Q: How does a nanobody grip a site where greasy and aromatic side chains lie among charged and polar ones, spread over strands and loops? The target is a GNAT family acetyltransferase from Catonella.

Target sequence: MDFKENSEKIWLENEEGKVVAYVEFPEINGVANVMHTVVDKSLRGQGIAGKLLTALVEKMEKEGRKLELTCSYAIDWFEKNKGHENVLADTKK

Starting nanobody: QVQLVESGGGLVQAGGSLRLSCAASGSISSFTYVGWYRQAPGKQRELVAAIANNGNTLYADSVKGRFTLSRDNAKNTVYLQMNSLKPEDTAVYYCNVSSIQSYWGQGTQVTVSS

The predicted pose of the binder on its target:
């Protein structure tokens, strides 16, 4: 998957250049907040949302940034995919 | 093909209140993200308030306790209630709604005088 990215979004384009999947994590109060993870209906069942979140973890590690999780998919994904606590802001406490 | 029209901006004295509205030309029930941003002269645009797909709201610390974001899906409208306004809240305010596609309004000016 050749994801594109900027400081607040990681996304996938189809061959026509249209966005078909993305994760968006705008910075609020100095912390990137995962607000939503979106995958086009035609692409569901291919694990793309999980691949987006894996890429996001790598980006945060590379950039030394922290995440808060608001998107329900992201919350569930991080609970199921342990070992990424180094990129999570500990704002629950 | 969704068009967004912000309204409710204007000139207000410090300590006053305004209610911004963002009316969509089509249904917003399928949008998983709703946010309000602002941009003051000479500054970068900043996120002020947002609703995530699970309905949770987030606020910038600079406005927390003073601003309240809400949405009315039946009216396809998003609101920002702004109380206890300060001169530093002066900016153009933009609403944003998105799913696969992202849509922005043209902005509404809020000016808070001391």
């Amino acid at each position: 998957m050749d994801f594109k990215e900027n400081s607040e979004k990681i996304w996938l384009e189809n061959e026509e250049g249209k966005v078909v999947a993305y994760v968006e994590f705008p910075e609020i109060n100095g912390v990137a907040n995962v607000m939503h993870t979106v995958v086009d209906k035609s692409l569901r069942g291919q694990g793309i949302a999980g691949k987006l979140l894996t890429a996001l973890v790598e980006k945060m590690e590379k950039e030394g940034r922290k995440l808060e999780l608001t998107c329900s998919y992201a919350i569930d994904w991080f609970e199921k995919n342990k070992g990424h606590e180094n990129v999570l802001a500990d704002t629950k406490k | 093909q969704v068009q967004l029209v912000e309204s409710g901006g204007g000139l207000v004295q410090a300590g006053g209140s305004l209610r911004l509205s963002c009316a969509a030309s089509g249904s917003i029930s399928s949008f998983t993200y709703v946010g309000w941003y602002r941009q003051a002269p000479g500054k970068q645009r900043e996120l002020v308030a947002a609703i995530a797909n699970n309905g949770n709201t987030l606020y910038a610390d600079s406005v927390k306790g003073r601003f309240t974001l809400s949405r009315d899906n039946a009216k396809n409208t998003v609101y920002l209630q702004m109380n206890s306004l300060k001169p530093e809240d002066t900016a153009v305010y933009y609403c944003n709604v998105s799913s696969i596609q992202s849509y922005w309004g043209q902005g509404t000016q809020v000016t808070v005088s001391s």

A: It has to cover the nonpolar patches while leaving polar groups either a partner or access to water. Every structure and binding outcome here is computed, not measured. Numbering runs sequentially along each chain, without an antibody scheme, and each design builds on the best so far, called the template.

Q: What does the replacement L58V do in CDR2?

A: It is predicted to boost binding, and this design becomes the template. Valine keeps leucine's contacts with target Ile28, Asn33 and Met35 and adds Thr70. The shorter side chain may fit this patch more snugly.

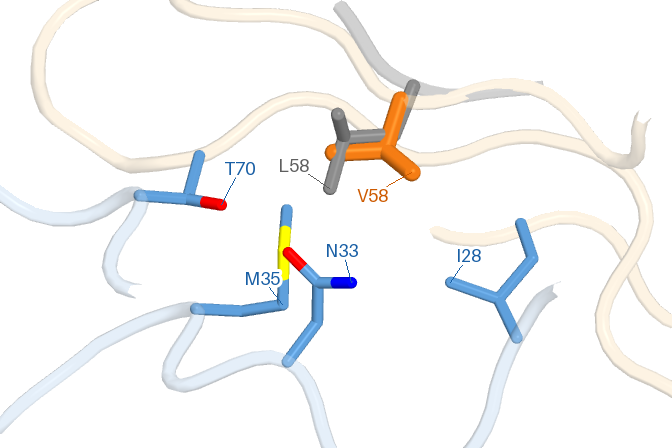
L58V beside target Ile28, Asn33, Met35 and Thr70, with the old side chain gray, the new one orange and target residues blue. These views use one predicted model apiece and draw its polar contacts as dashes; some don't hold up in repeat predictions, and the text doesn't count them.

Q: And N56K, in the same loop?

A: Predicted binding holds steady, so the template stays. A hydrogen bond to the backbone of target Thr70 gives way to lysine packing against that residue, perhaps an even trade.

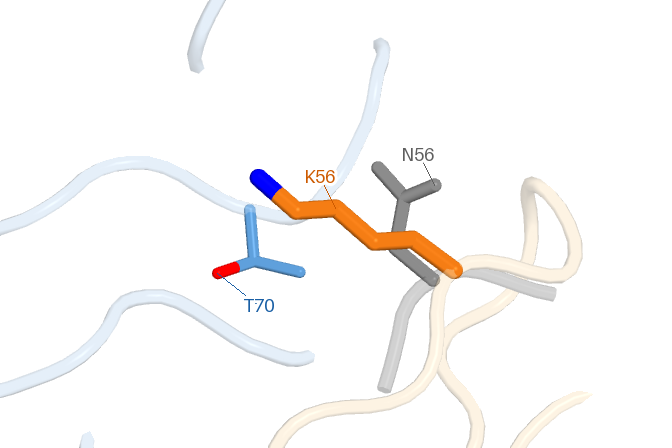
N56K beside target Thr70.

Q: What about Y59I/I100L, spanning CDR2 and CDR3?

A: The pair leaves predicted binding about level and is dropped. Binder position 59 bonds to target Asn29 through its backbone, which isoleucine also supplies. Leucine keeps target Val38 and Asp40 and adds Val20, while binder Val58 loses target Thr70.

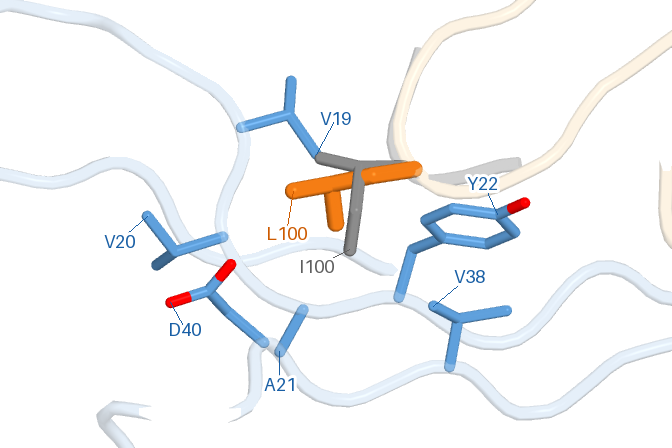
I100L near target Val20, Val38 and Asp40.

Q: How does A52K/S102A fare?

A: It is predicted to diminish binding sharply. In the template, CDR2's Ala52 grazes target Met35 and Thr70, and CDR3's Ser102 has no stable contact. No reliable pose emerges for the new design, so crowding by lysine is only a guess.

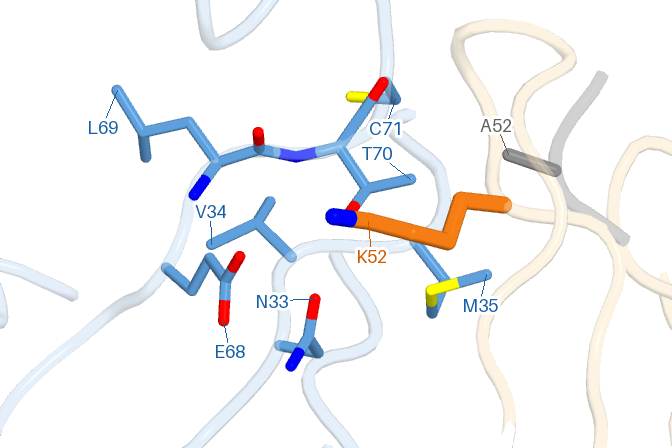
A52K laid onto the template's pose, near target Asn33, Met35 and Thr70.

Q: What happens in CDR1 with T32N/Y33M?

A: Little change in binding is predicted, and neither is kept. Binder position 32 swaps its hydrogen bond to target His36 for packing, while methionine covers target Met35 and His36 as tyrosine does. Binder Ser98 gains a hydrogen bond to target Glu24, but some packing elsewhere disappears.

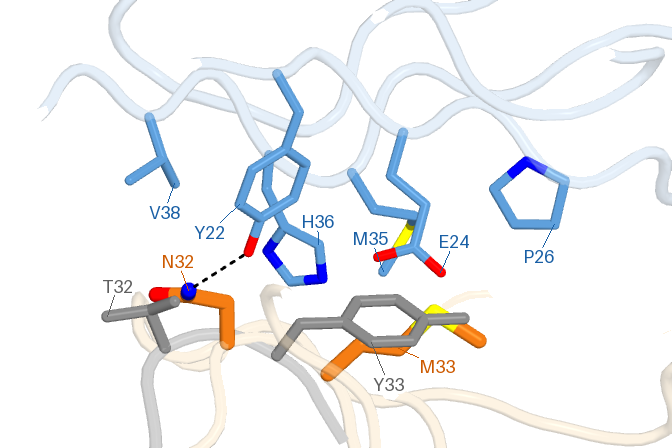
T32N/Y33M near target Glu24, Met35 and His36.

Q: And A50N/I100F, in CDR2 and CDR3?

A: Binding is predicted to diminish greatly. The template's Ala50 brushes target Met35, and its Ile100 rests on target Val38 and Asp40. The new design cannot be placed with confidence, so contacts cannot tell which replacement is responsible.

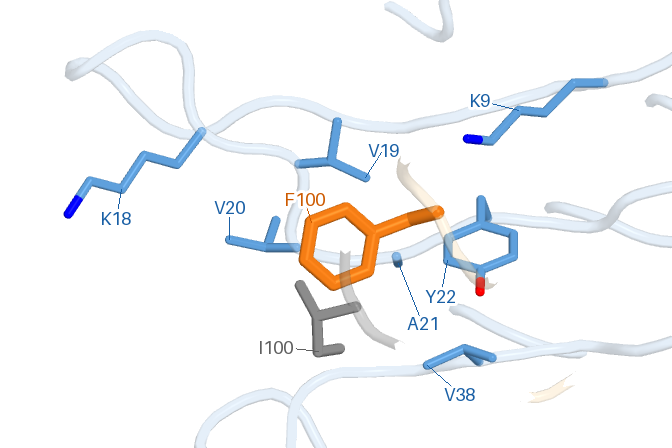
I100F laid onto the template's pose, near target Val19, Tyr22 and Val38.

Q: What comes of N53M/N56Q in CDR2?

A: Predicted binding is much the same, and the template stands. Methionine gives up faint contact with target Cys71 and Ser72, and glutamine leans on target Thr70 instead of bonding to its backbone. A new hydrogen bond from binder Asn54 to target Ser72 may compensate.

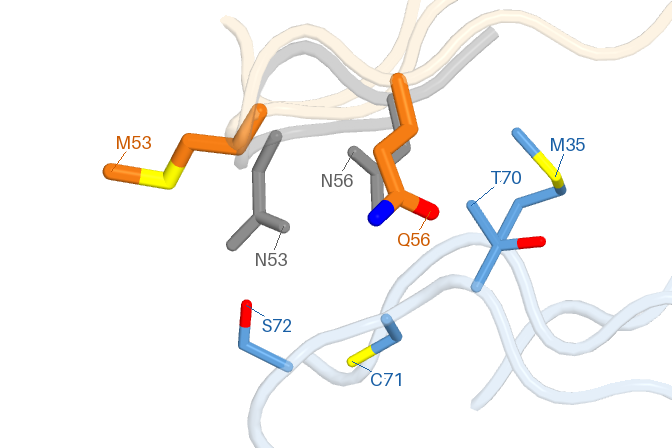
N53M/N56Q near target Thr70, Cys71 and Ser72.

Q: How about S98H/S99P in CDR3?

A: This pair is predicted to diminish binding. Histidine finds no lasting partner where serine skims target Tyr22 and His36. The backbone bond from binder position 99 moves from target Tyr22 to Lys9, and binder Ile100 leaves target Val38 for Lys9, Val19 and Tyr22, suggesting a shifted loop.

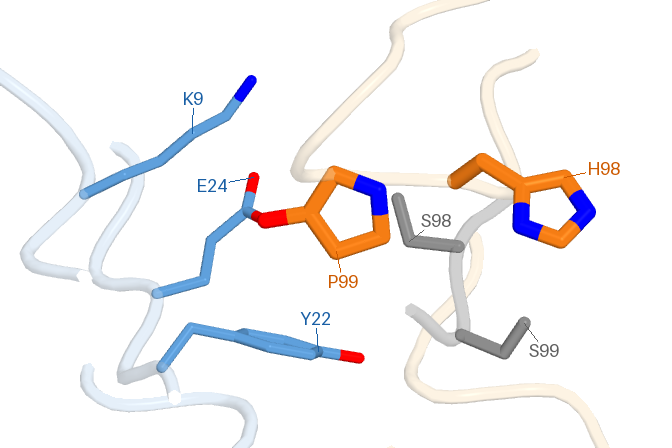
S98H/S99P near target Lys9, Tyr22 and Glu24, with the old binder laid onto the new pose.

Q: What does V58F do?

A: By prediction, it diminishes binding severely. Valine sits against target Ile28, Asn33, Met35 and Thr70, whereas phenylalanine yields no trustworthy pose. The ring is probably too bulky for that spot.

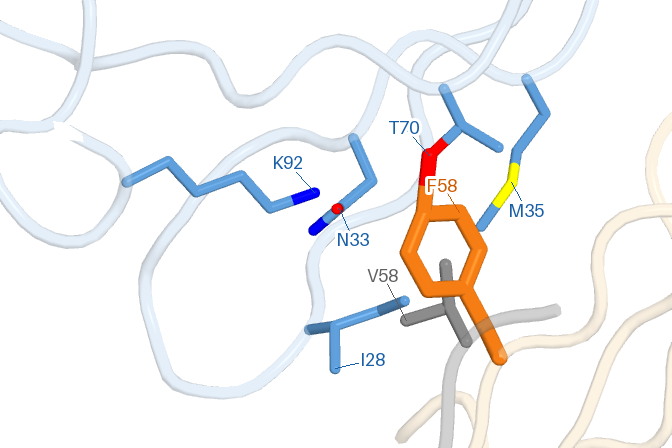
V58F near target Ile28, Asn33, Met35 and Thr70.

Q: And S98T/S99P?

A: Diminished binding is the prediction. Threonine keeps serine's light contacts, but proline loses the backbone bond to target Tyr22 and only grazes Lys9 and Glu24. Both designs with binder Pro99 suffer, so its rigid backbone and missing amide hydrogen are plausible causes, though neither design isolates it.

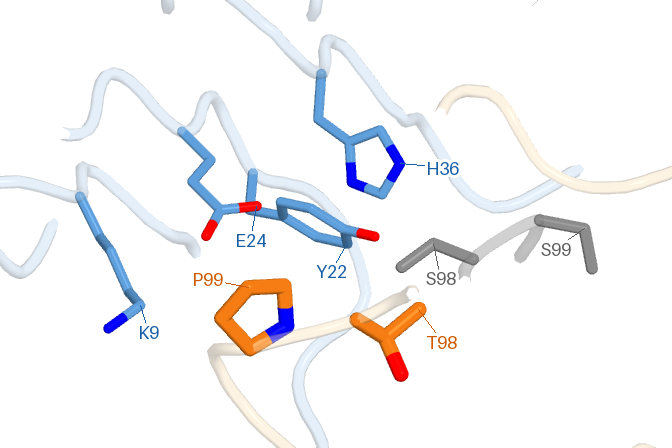
S98T/S99P near target Lys9, Tyr22, Glu24 and His36, with the old binder laid onto the new pose.

Q: What about A52L/Y59R in CDR2?

A: It is predicted to diminish binding steeply. With no dependable pose, the fate of the backbone bond from binder position 59 to target Asn29 is unknown. Both enlargements of binder Ala52 fare badly, hinting at little room beside target Met35 and Thr70, although each comes with another replacement.

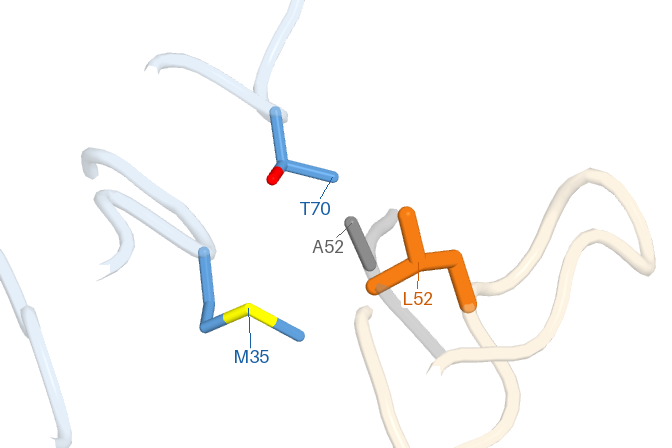
A52L beside target Met35 and Thr70.

Q: How does Y33R/I100F fare, in CDR1 and CDR3?

A: Together they are predicted to boost binding, and both enter the template. Where tyrosine lies on target Met35 and His36, arginine forms a salt bridge with Glu24 and lies along Pro26 and Met35. Binder position 100 leaves target Val38 and Asp40 for Lys9, Trp11, Val19 and Tyr22, a patch suited to an aromatic ring, and its backbone bonds to Lys9. Binder Asn53 also gains a hydrogen bond to target His36. Since phenylalanine is tolerated here, suspicion in A50N/I100F shifts toward the asparagine.

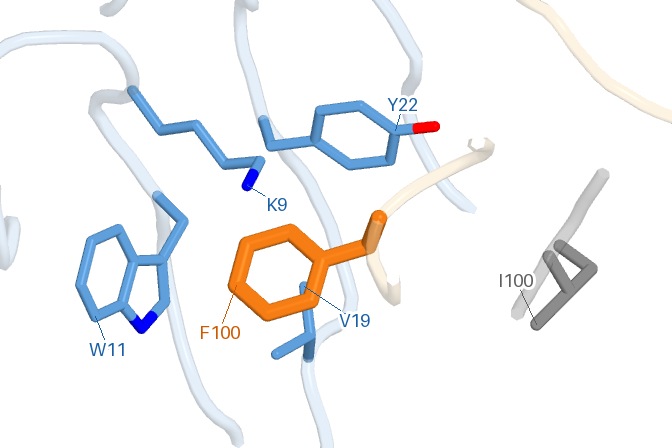
I100F among target Lys9, Trp11, Val19 and Tyr22, with the old binder laid onto the new pose.

Q: What happens with R33K/A50L?

A: Predicted binding diminishes. Lysine keeps the bridge to target Glu24 but loses the packing on Pro26 and Met35, while leucine contacts Met35 as alanine does. Charge alone may be insufficient, or leucine may crowd the interface.

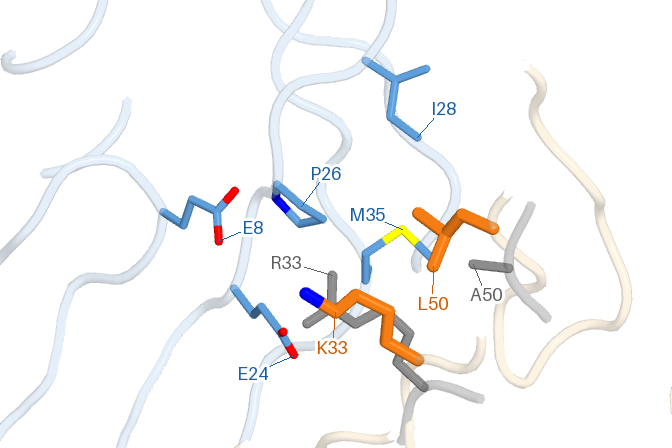
R33K/A50L near target Glu24, Pro26 and Met35.

Q: And R33F alone?

A: That is predicted to diminish binding too. The ring covers target Pro26, Met35 and His36 but cannot pair with Glu24, and the hydrogen bonds to target His36 and Lys9 vanish. Packing apparently cannot make up for the salt bridge.

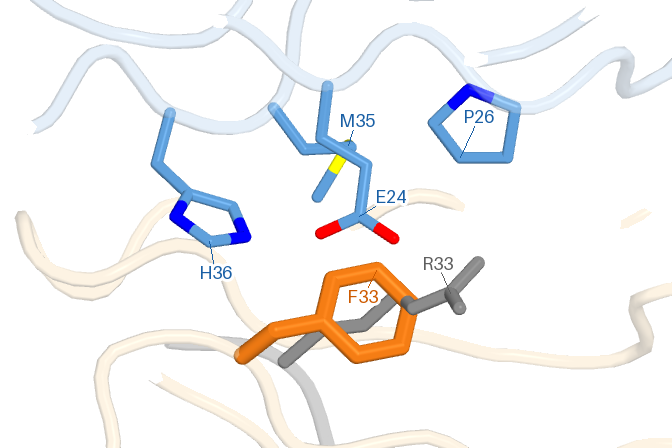
R33F beside target Glu24, Pro26, Met35 and His36.

Q: What about R33M/N54D?

A: The design is expected to diminish binding. Methionine retains only target Met35, with no salt bridge. In CDR2, aspartate loses asparagine's bond to the backbone of target Thr70, perhaps because its side chain has no hydrogen to donate. Either loss could matter.

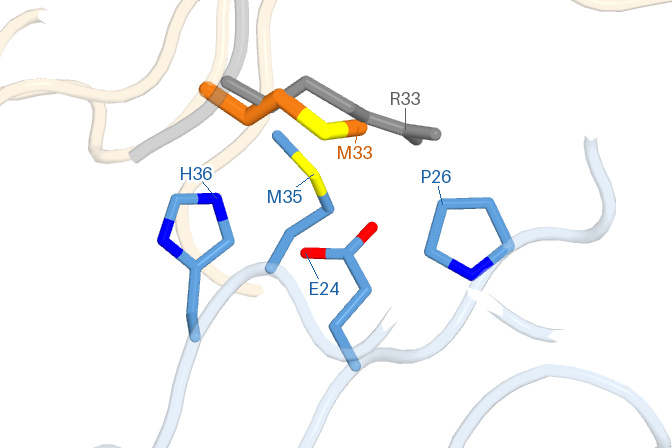
R33M near target Glu24, Pro26, Met35 and His36.

Q: How does N54S/S99D turn out?

A: Binding is predicted to stay about even, so the template is unchanged. The hydrogen bonds from binder positions 54 and 99 to target Thr70 and Tyr22 go, as does that from binder Asn53 to target His36. These bonds seem dispensable here.

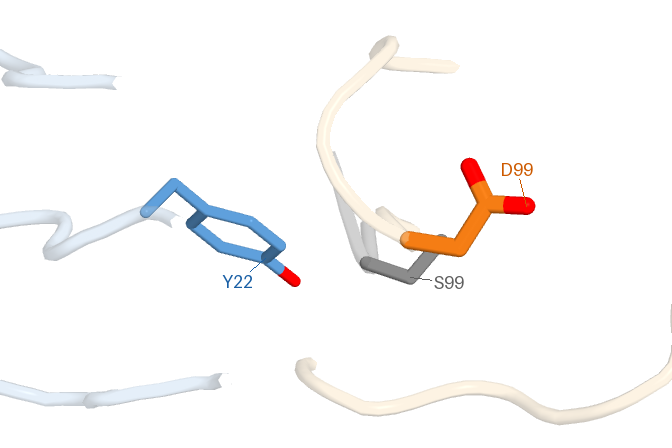
S99D beside target Tyr22.

Q: And T32P/N56K, in CDR1 and CDR2?

A: A boost in binding is predicted, and both are carried forward. Proline rests on target His36 and lysine on target Thr70, just as their predecessors do, so contacts don't explain the gain. Proline might stiffen CDR1, given that N56K alone is neutral, but that comparison comes from an earlier template.

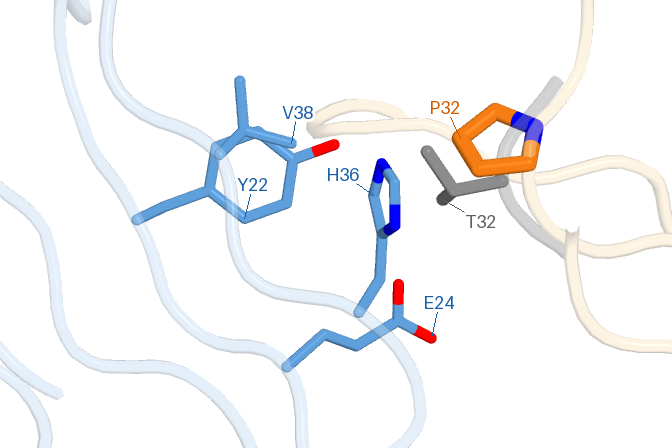
T32P near target Tyr22, Glu24, His36 and Val38.

Q: What does F100D do?

A: It is predicted to diminish binding drastically. Phenylalanine nestles among target Lys9, Trp11, Val19 and Tyr22, with backbone bonds to Lys9 and Tyr22, and aspartate holds none of them. A small charged group presumably prefers water to this largely nonpolar patch.

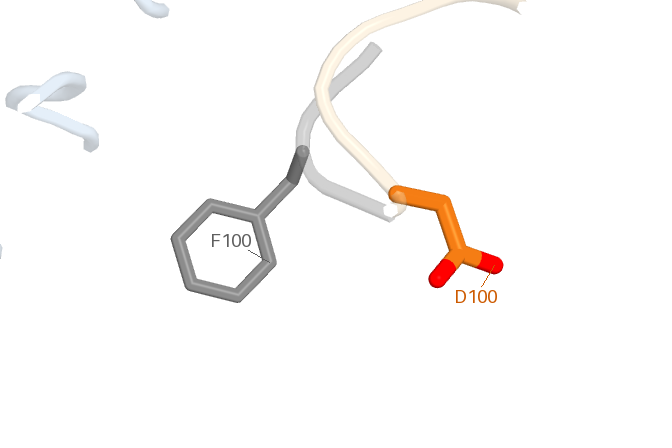
F100D, with the old binder laid onto the new pose and no target residue near enough to draw.

Q: How about R33I/V58Y?

A: Predicted binding is greatly diminished. Isoleucine touches target Met35 and His36 but forfeits the Glu24 bridge. Tyrosine keeps valine's partners, adding target Asn33 and a hydrogen bond to Thr70, yet binder Phe100 loses some of its hold on target Lys9 and Tyr22. Lost charge and added bulk may both contribute.

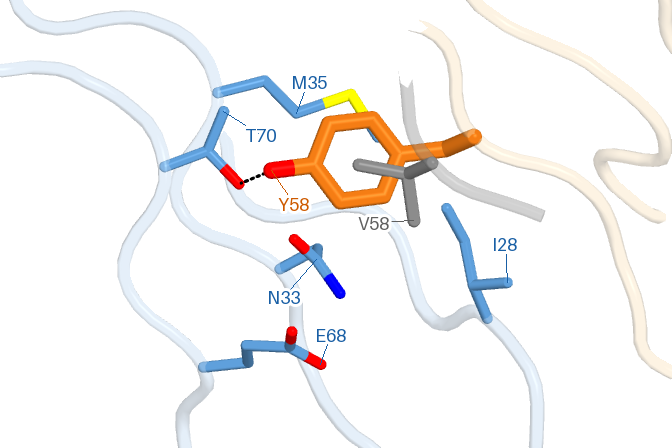
V58Y near target Ile28, Asn33, Met35 and Thr70.

Q: Which design comes out best overall?

A: The one carrying T32P/Y33R/N56K/L58V/I100F, which is predicted to boost binding greatly over the start. Confidence in its modelled interface is moderate.

Its sequence: QVQLVESGGGLVQAGGSLRLSCAASGSISSFPRVGWYRQAPGKQRELVAAIANNGKTVYADSVKGRFTLSRDNAKNTVYLQMNSLKPEDTAVYYCNVSSFQSYWGQGTQVTVSS

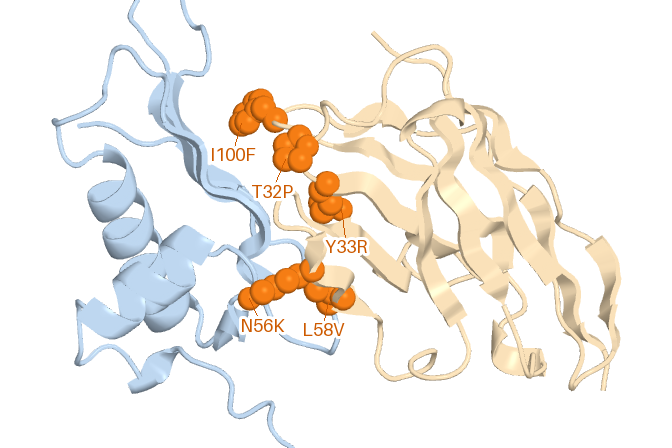
The whole final complex, with the target pale blue, the binder pale orange and side chains that differ from the start as orange spheres.

Q: So what does this target want from a binder?

A: The predictions favor arginine at binder position 33, pairing with target Glu24 while lying on Met35; phenylalanine at 100, against target Lys9, Trp11, Val19 and Tyr22; and compact valine at 58, against target Ile28, Met35 and Thr70. Binder Pro32 and Lys56 are favored as a pair. Around them, binder Leu47 covers target Pro26 and Ile28, and binder Tyr59 and Asp61 hydrogen-bond to target Asn29.

On the binder, the predictions argue against an uncharged residue at 33, an aromatic ring at 58 and aspartate at 100. Less certainly, because the evidence comes from paired replacements, they favor keeping the small alanines at 50 and 52 and avoiding proline at 99.